The starting design is a 119-residue nanobody (VHH) directed at restriction endonuclease subunit S from Corynebacterium. The target sequence may cover just one domain of that protein. Structures and binding effects here are all computational predictions, with no experimental measurement behind them.

Target: MPVVDSSIWQEFVIGDLFEVKTSRTYAVRELEEITVGDEETINYVVRTKFNNGIKYRVHNTNELVVCPAGTISFGAENSVFFYQDEDYVVGRDVAYVDTQHLSRKVCLFLTAVLNTLTNRYSYD

Starting design: QVQLVESGGGLVQAGGTLKLSCAASGSVSGIIRMAWYRQAPGKQRELVASINSRDGTKYADSVKGRFTISKDNAENTLYLRMNSLKPEDTAVYYCKARVLYSSDTYVYWGQGTQVTVSS

The two are predicted to dock like this:
Amino acid sequence: MPVVDSSIWQEFVIGDLFEVKTSRTYAVRELEEITVGDEETINYVVRTKFNNGIKYRVHNTNELVVCPAGTISFGAENSVFFYQDEDYVVGRDVAYVDTQHLSRKVCLFLTAVLNTLTNRYSYD
Amino acid sequence: QVQLVESGGGLVQAGGTLKLSCAASGSVSGIIRMAWYRQAPGKQRELVASINSRDGTKYADSVKGRFTISKDNAENTLYLRMNSLKPEDTAVYYCKARVLYSSDTYVYWGQGTQVTVSS
Repeated sequence: MPVVDSSIWQEFVIGDLFEVKTSRTYAVRELEEITVGDEETINYVVRTKFNNGIKYRVHNTNELVVCPAGTISFGAENSVFFYQDEDYVVGRDVAYVDTQHLSRKVCLFLTAVLNTLTNRYSYD
Repeated sequence: QVQLVESGGGLVQAGGTLKLSCAASGSVSGIIRMAWYRQAPGKQRELVASINSRDGTKYADSVKGRFTISKDNAENTLYLRMNSLKPEDTAVYYCKARVLYSSDTYVYWGQGTQVTVSS
């Protein structure tokens, strides 16, 4: 089998079939902490490979530029893909695949495929 | 631009039911989240319920099990079914839409509809 650079096929497949979008990114200091009883909260998605990419929830102000629910977040450099069931804000170097037109089931399948292929080519 | 018009408020006895509607018009394809808020006299506006583009819902603890948020995408209309109403539910209820354009977020509000729950 030919050796394929995962970054090349990743860009080719995603760019040909789905729109990759960026959003305004936020550092922790730009975000407001939640308080007890706060009903205005939103997930803060960063480059971590744990917890579906979620660092924690932050206070959801009207000024935040949010990424839509139903999209697949990923770290631009580490290529760990997560399907996001809720609206979210992102930290540095996190982008998303705009999958809003696809069913949740298709998105979960796509997320698993993208992670499997990325892991396969990340091994030496 | 998105315009939001609420209806369905009114006077109701404790234990009663109301269904609020919010008709959205204008550039509605960019709406990524809709919500109901309420504001009682002398209090800050508070979230009641929200629904995202994937029908994921969230509710304030004070209304869980009593209120149901839903939407009709074909008619661009948001609903709030309010059951087992209590006097403390008395407030002006506002519809809110969060809209994403070209990587910017915009928020639009309706004018509100009064809900009054008598004991």

Residues are numbered sequentially along each chain, not by an antibody scheme. The nanobody sits mostly on target loops, with CDR3 along the stretch from N60 to P68. There, binder K96 and V107 meet N62, R98 and T105 hydrogen-bond to the target backbone, and L100 rests on P68. I32 of CDR1 lies against the same stretch. CDR2 reaches target A69, G70, D85 and E86, while framework residues Y37 and L47 meet the acidic patch at target E39 and E40.

Each variant is compared with the working design, the best one up to that point.

## R98Y in CDR3

R98Y on the binder sends predicted binding far below that of the starting design. The arginine hydrogen-bonds to target N60 and the backbone of T61 and L64, and lies against V66. With tyrosine, the nanobody has no reliable modelled placement. A single hydroxyl on a rigid ring probably cannot replace the several donors of a guanidinium group.

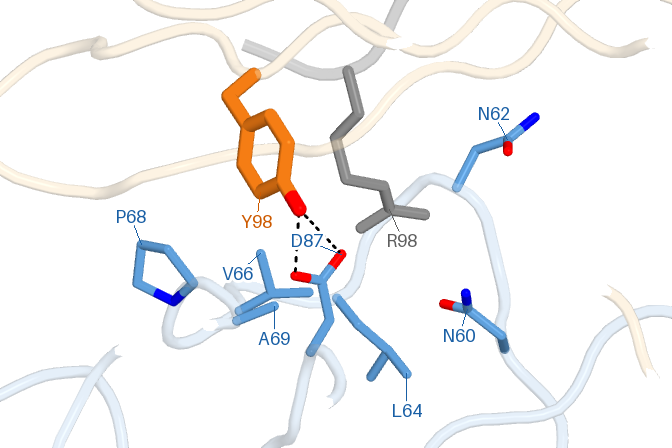
R98Y near target N60, L64 and V66, with the old side chain in gray, the new one in orange and target residues in blue. Here and below, any dashes link polar atoms that lie close in one sampled model; only those that persist from model to model count as bonds in the text.

## R98P in CDR3

R98P likely makes the nanobody a much looser binder, and its position on the target becomes uncertain. Proline has no side-chain donors for target N60, T61 or L64, and it also constrains the binder's backbone. Both replacements remove the same hydrogen bonds, which suggests that these help anchor CDR3.

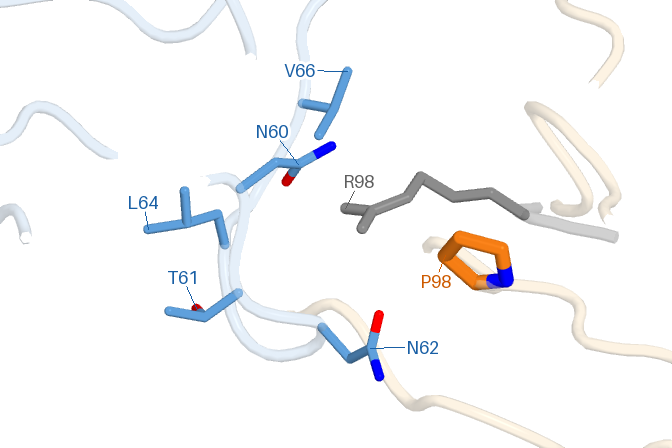
R98P with target N60, T61, N62, L64 and V66.

## I32V in CDR1

Following I32V, the binder is expected to hold the target less tightly. Isoleucine nestles against target V66 and P68, whereas the valine variant yields no dependable complex. Valine keeps the branched, nonpolar character but is one carbon shorter, so it may fill this hydrophobic spot less well.

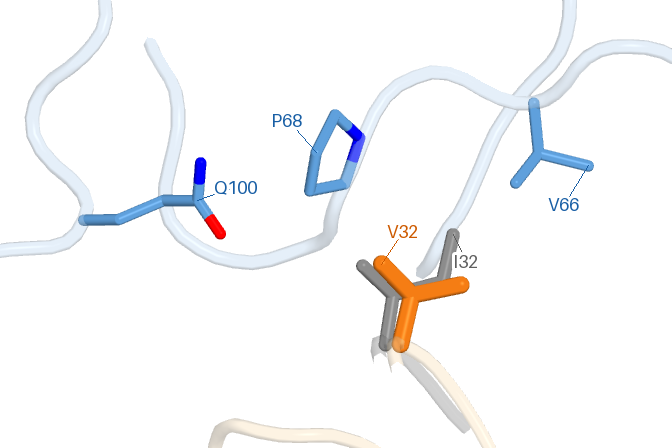
I32V beside target V66, P68 and Q100.

## R33I in CDR1

In the R33I variant, predicted recognition of the target is much poorer. The arginine only grazes target E40, N60 and D87, so direct contacts hardly explain why the docking becomes unclear. One possibility is that its positive charge complements the two acidic residues from a distance, which isoleucine cannot do.

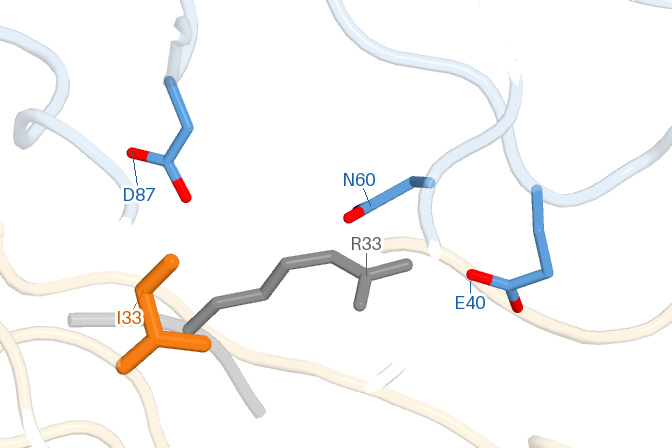
R33I with target E40, N60 and D87.

## S103W in CDR3

The modelled complex suggests that S103W loosens binding. Serine makes a hydrogen bond to the backbone of target T22, and with tryptophan the binder's placement is in doubt. The large indole ring may be unable to keep a bond suited to a small polar residue.

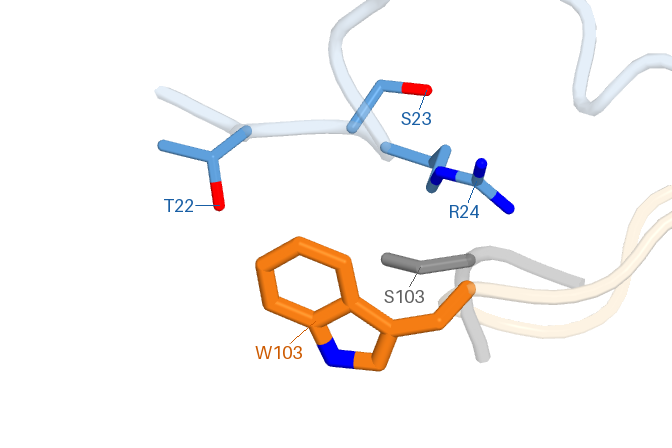
S103W next to target T22, S23 and R24.

## I32Y in CDR1

According to the structural model, I32Y sharply decreases binding. Isoleucine's fit against target V66 and P68 gives way to a complex that cannot be modelled with confidence. With both a smaller and a larger residue losing ground, the site appears to select for size and shape.

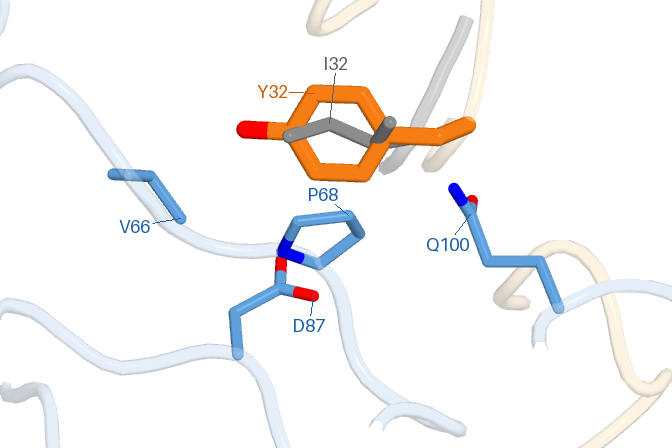
I32Y among target V66, P68, D87 and Q100.

## N52L in CDR2

With N52L, predicted binding is far down on the working design, still the starting sequence. Asparagine hydrogen-bonds to the backbone of target D85, and the leucine variant finds no clear seat. Leucine is similar in size but cannot make that bond, so polarity is probably what matters here.

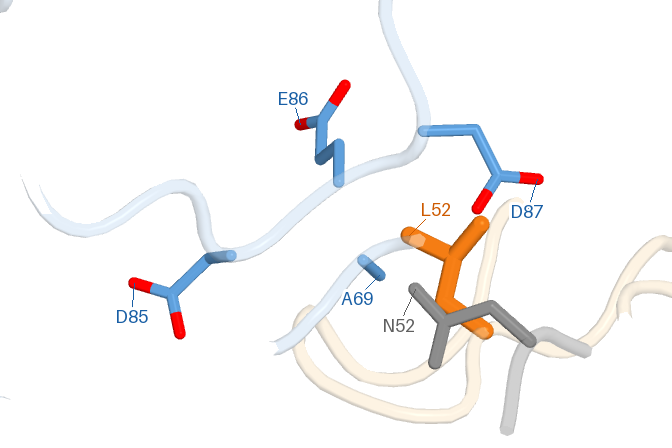
The N52L variant laid onto the earlier design's pose, near target A69, D85, E86 and D87.

## R54L in CDR2

R54L likely makes the nanobody a tighter binder. Arginine lies against target A69 and G70 and hydrogen-bonds to the backbone of G70, T99 and L102. Leucine gives up those bonds, keeps the contact with A69 and G70, and also rests on D85. Elsewhere, binder T105 now presses against target V66.

A compact nonpolar side chain may cover this surface at less cost than a long, charged one that must shed water and hold still. R54L is carried forward in the working design.

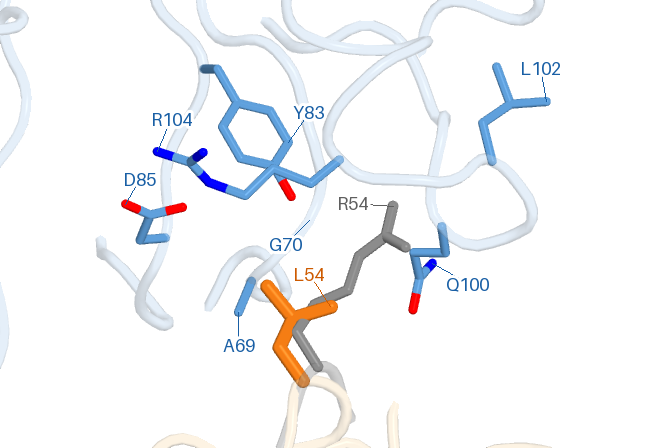
R54L with target A69, G70, D85 and L102.

## D104R in CDR3

After D104R, the binder is predicted to grip the target far less tightly, with no trustworthy orientation. The aspartate only brushes target V65, so the contacts do not account for the loss. It may instead help shape the CDR3 loop.

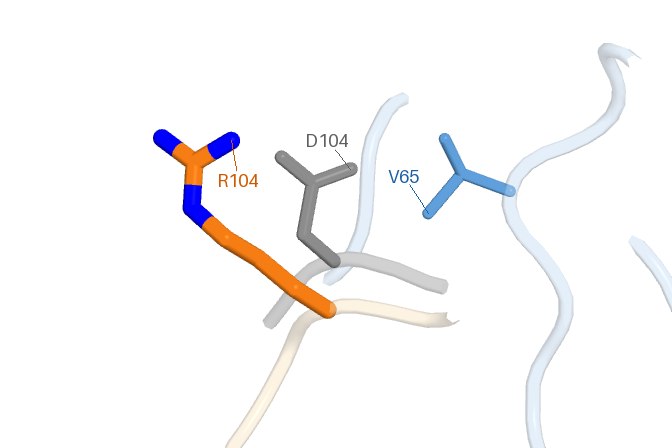
The D104R variant overlaid on the earlier design's pose, beside target V65.

## L100M in CDR3

Computed recognition of the target is better in the L100M variant. Leucine and methionine both sit on target P68, so no new partner explains the gain. The flexible, unbranched methionine may simply settle more closely on the proline ring. The working design becomes R54L/L100M.

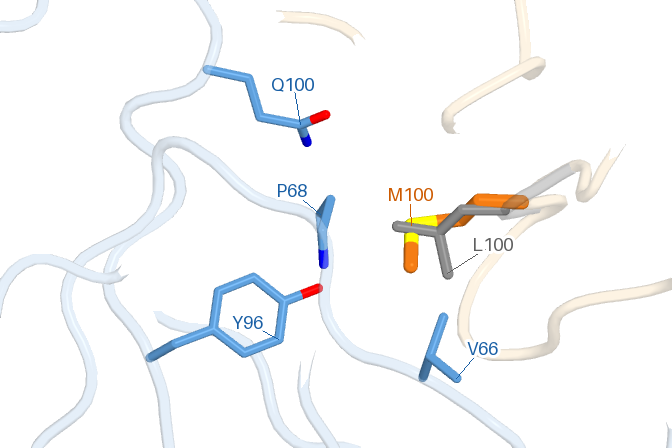
L100M near target V66, P68, Y96 and Q100.

## K58F in CDR2

Modelling suggests that K58F greatly loosens binding. Lysine forms a salt bridge with target E86, though it also sits close to the like charge of target R57. Phenylalanine leaves the binding arrangement unresolved. It removes both charge interactions and offers no polar group in return, which probably suits these charged surroundings badly.

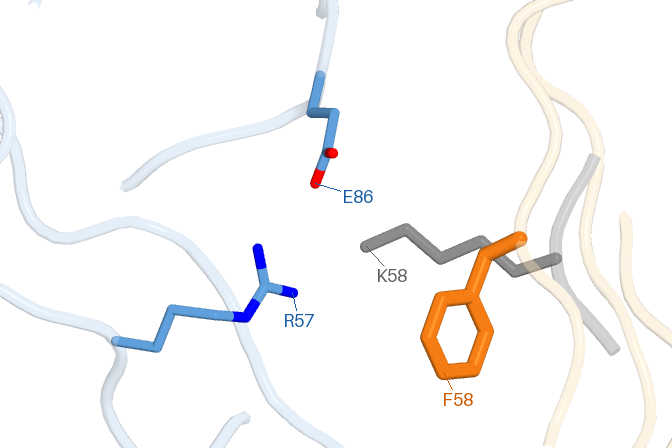
K58F with target R57 and E86.

## I32T in CDR1

According to the model, I32T decreases binding steeply. In the current working design, isoleucine leans on target P68, while the threonine variant has no convincing placement. Threonine is both shorter and more polar. Together with valine and tyrosine, it points to a preference for a nonpolar side chain of isoleucine's dimensions.

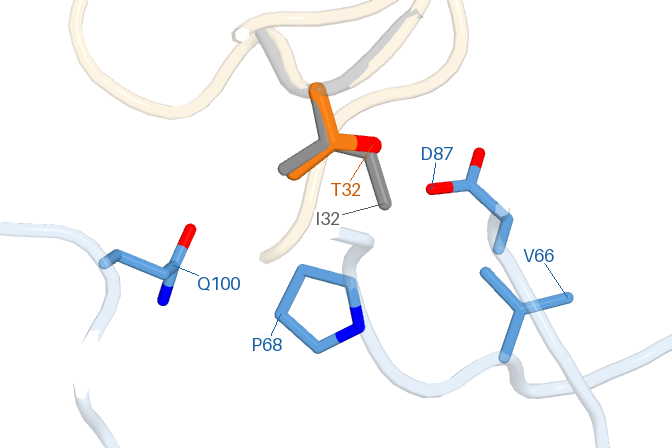
The I32T variant placed on the earlier design's pose, with target V66, P68, D87 and Q100.

## R33S in CDR1

R33S on the binder brings predicted binding well below that of the working design and leaves the docking uncertain. At this stage the arginine makes only glancing contact with target N60 and D87. Small, polar serine loses heavily just as isoleucine does, so the missing feature may be arginine's charge or reach.

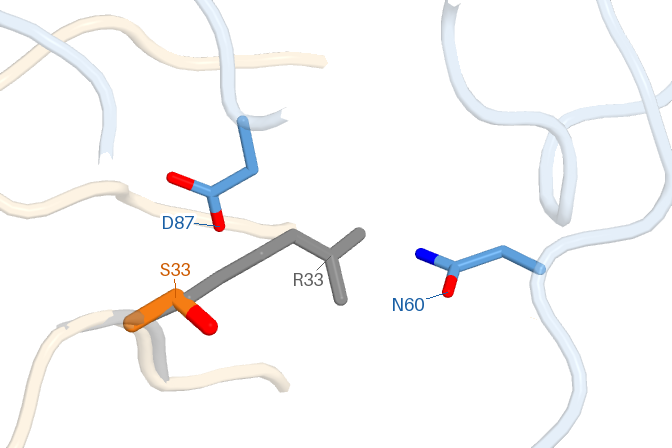
The R33S variant laid onto the earlier design's pose, near target N60 and D87.

## S53Y in CDR2

S53Y likely makes the nanobody a far looser binder. Serine scarcely meets target A69, and no reliable complex emerges with tyrosine. There is little contact to lose, so crowding by the added ring is a plausible but unconfirmed cause.

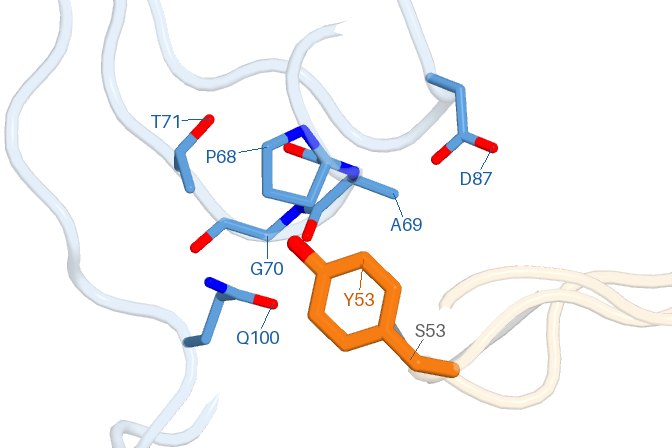
The S53Y variant overlaid on the earlier design's pose, by target P68, A69, G70 and D87.

## K58D in CDR2

Following K58D, the binder is expected to bind much less tightly, and its position is poorly defined. Aspartate might seem a good partner for target R57, but it also replaces the salt bridge to target E86 with a likely repulsion. The wider acidic patch, including target E39 and E40, may further disfavor a negative charge.

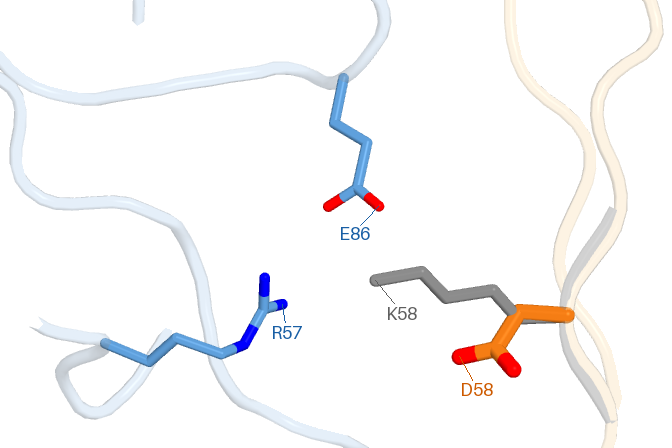
The K58D variant set on the earlier design's pose, with target R57 and E86.

## D104F in CDR3

In the D104F variant, predicted recognition is far poorer and the model cannot settle on a placement. Aspartate's faint contact with target V65 again explains little. Neither a positive nor an aromatic side chain stands in for it, which fits a need for something small or acidic in this loop.

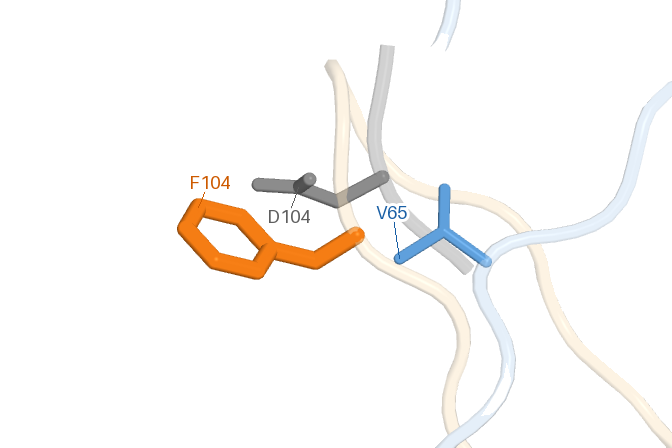
D104F beside target V65.

## K58Q in CDR2

The modelled complex suggests that K58Q tightens binding. Lysine's salt bridge to target E86 goes, as does its unfavorable closeness to R57. Glutamine instead hydrogen-bonds to the backbone of target E39 and T41 and to the T41 side chain. Elsewhere, binder I32 regains target V66, R33 forms a salt bridge with target D87, and A60 comes to rest on target D38, while L54 loses touch with target G70.

A neutral amide can both donate and accept hydrogen bonds without being repelled by either charge, which may be why it gains where phenylalanine and aspartate lose. K58Q is kept.

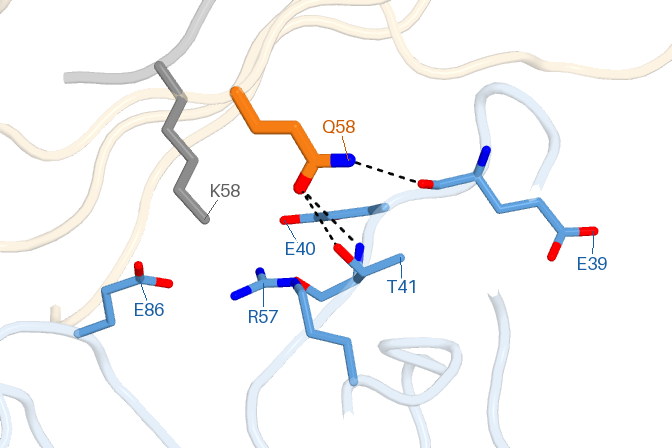
K58Q with target E39, E40, T41, R57 and E86.

## The final design

The best design overall is R54L/K58Q/L100M. It is predicted to bind far better than the starting design, and its interface is modelled with confidence.

Final design: QVQLVESGGGLVQAGGTLKLSCAASGSVSGIIRMAWYRQAPGKQRELVASINSLDGTQYADSVKGRFTISKDNAENTLYLRMNSLKPEDTAVYYCKARVMYSSDTYVYWGQGTQVTVSS

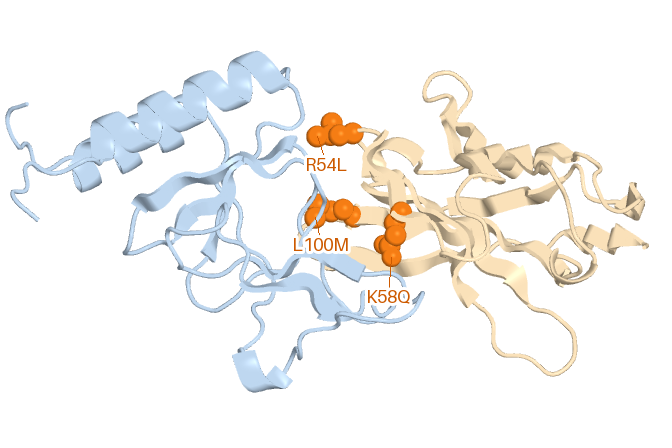
The whole final complex, with the target in pale blue, the binder in pale orange and the side chains that differ from the start as orange spheres.

## What the target wants

Along the target's N60 to P68 loop, the predictions favor hydrogen bonds beside well-fitted nonpolar contacts. Binder R98 bonds to N60 and the backbone of T61, N62 and L64, supported by K96, T105 and V107. Isoleucine at binder position 32 covers target V66, and methionine at 100 suits target P68.

Toward the acidic surface, they favor keeping binder R33, which in the final model forms salt bridges with target E40 and D87. Binder K96 and Y37 also engage E40, though neither is varied here. Positive charge is not preferred everywhere: position 58 does best with neutral glutamine bonding to target E39 and T41, and position 54 does better with leucine against target A69 and D85.

The predictions argue against replacing R98 or R33, resizing I32, removing the polar group of N52, or putting an aromatic or acidic residue at 58. They also disfavor bulky residues in place of S53, S103 and D104, even where the original side chain hardly meets the target.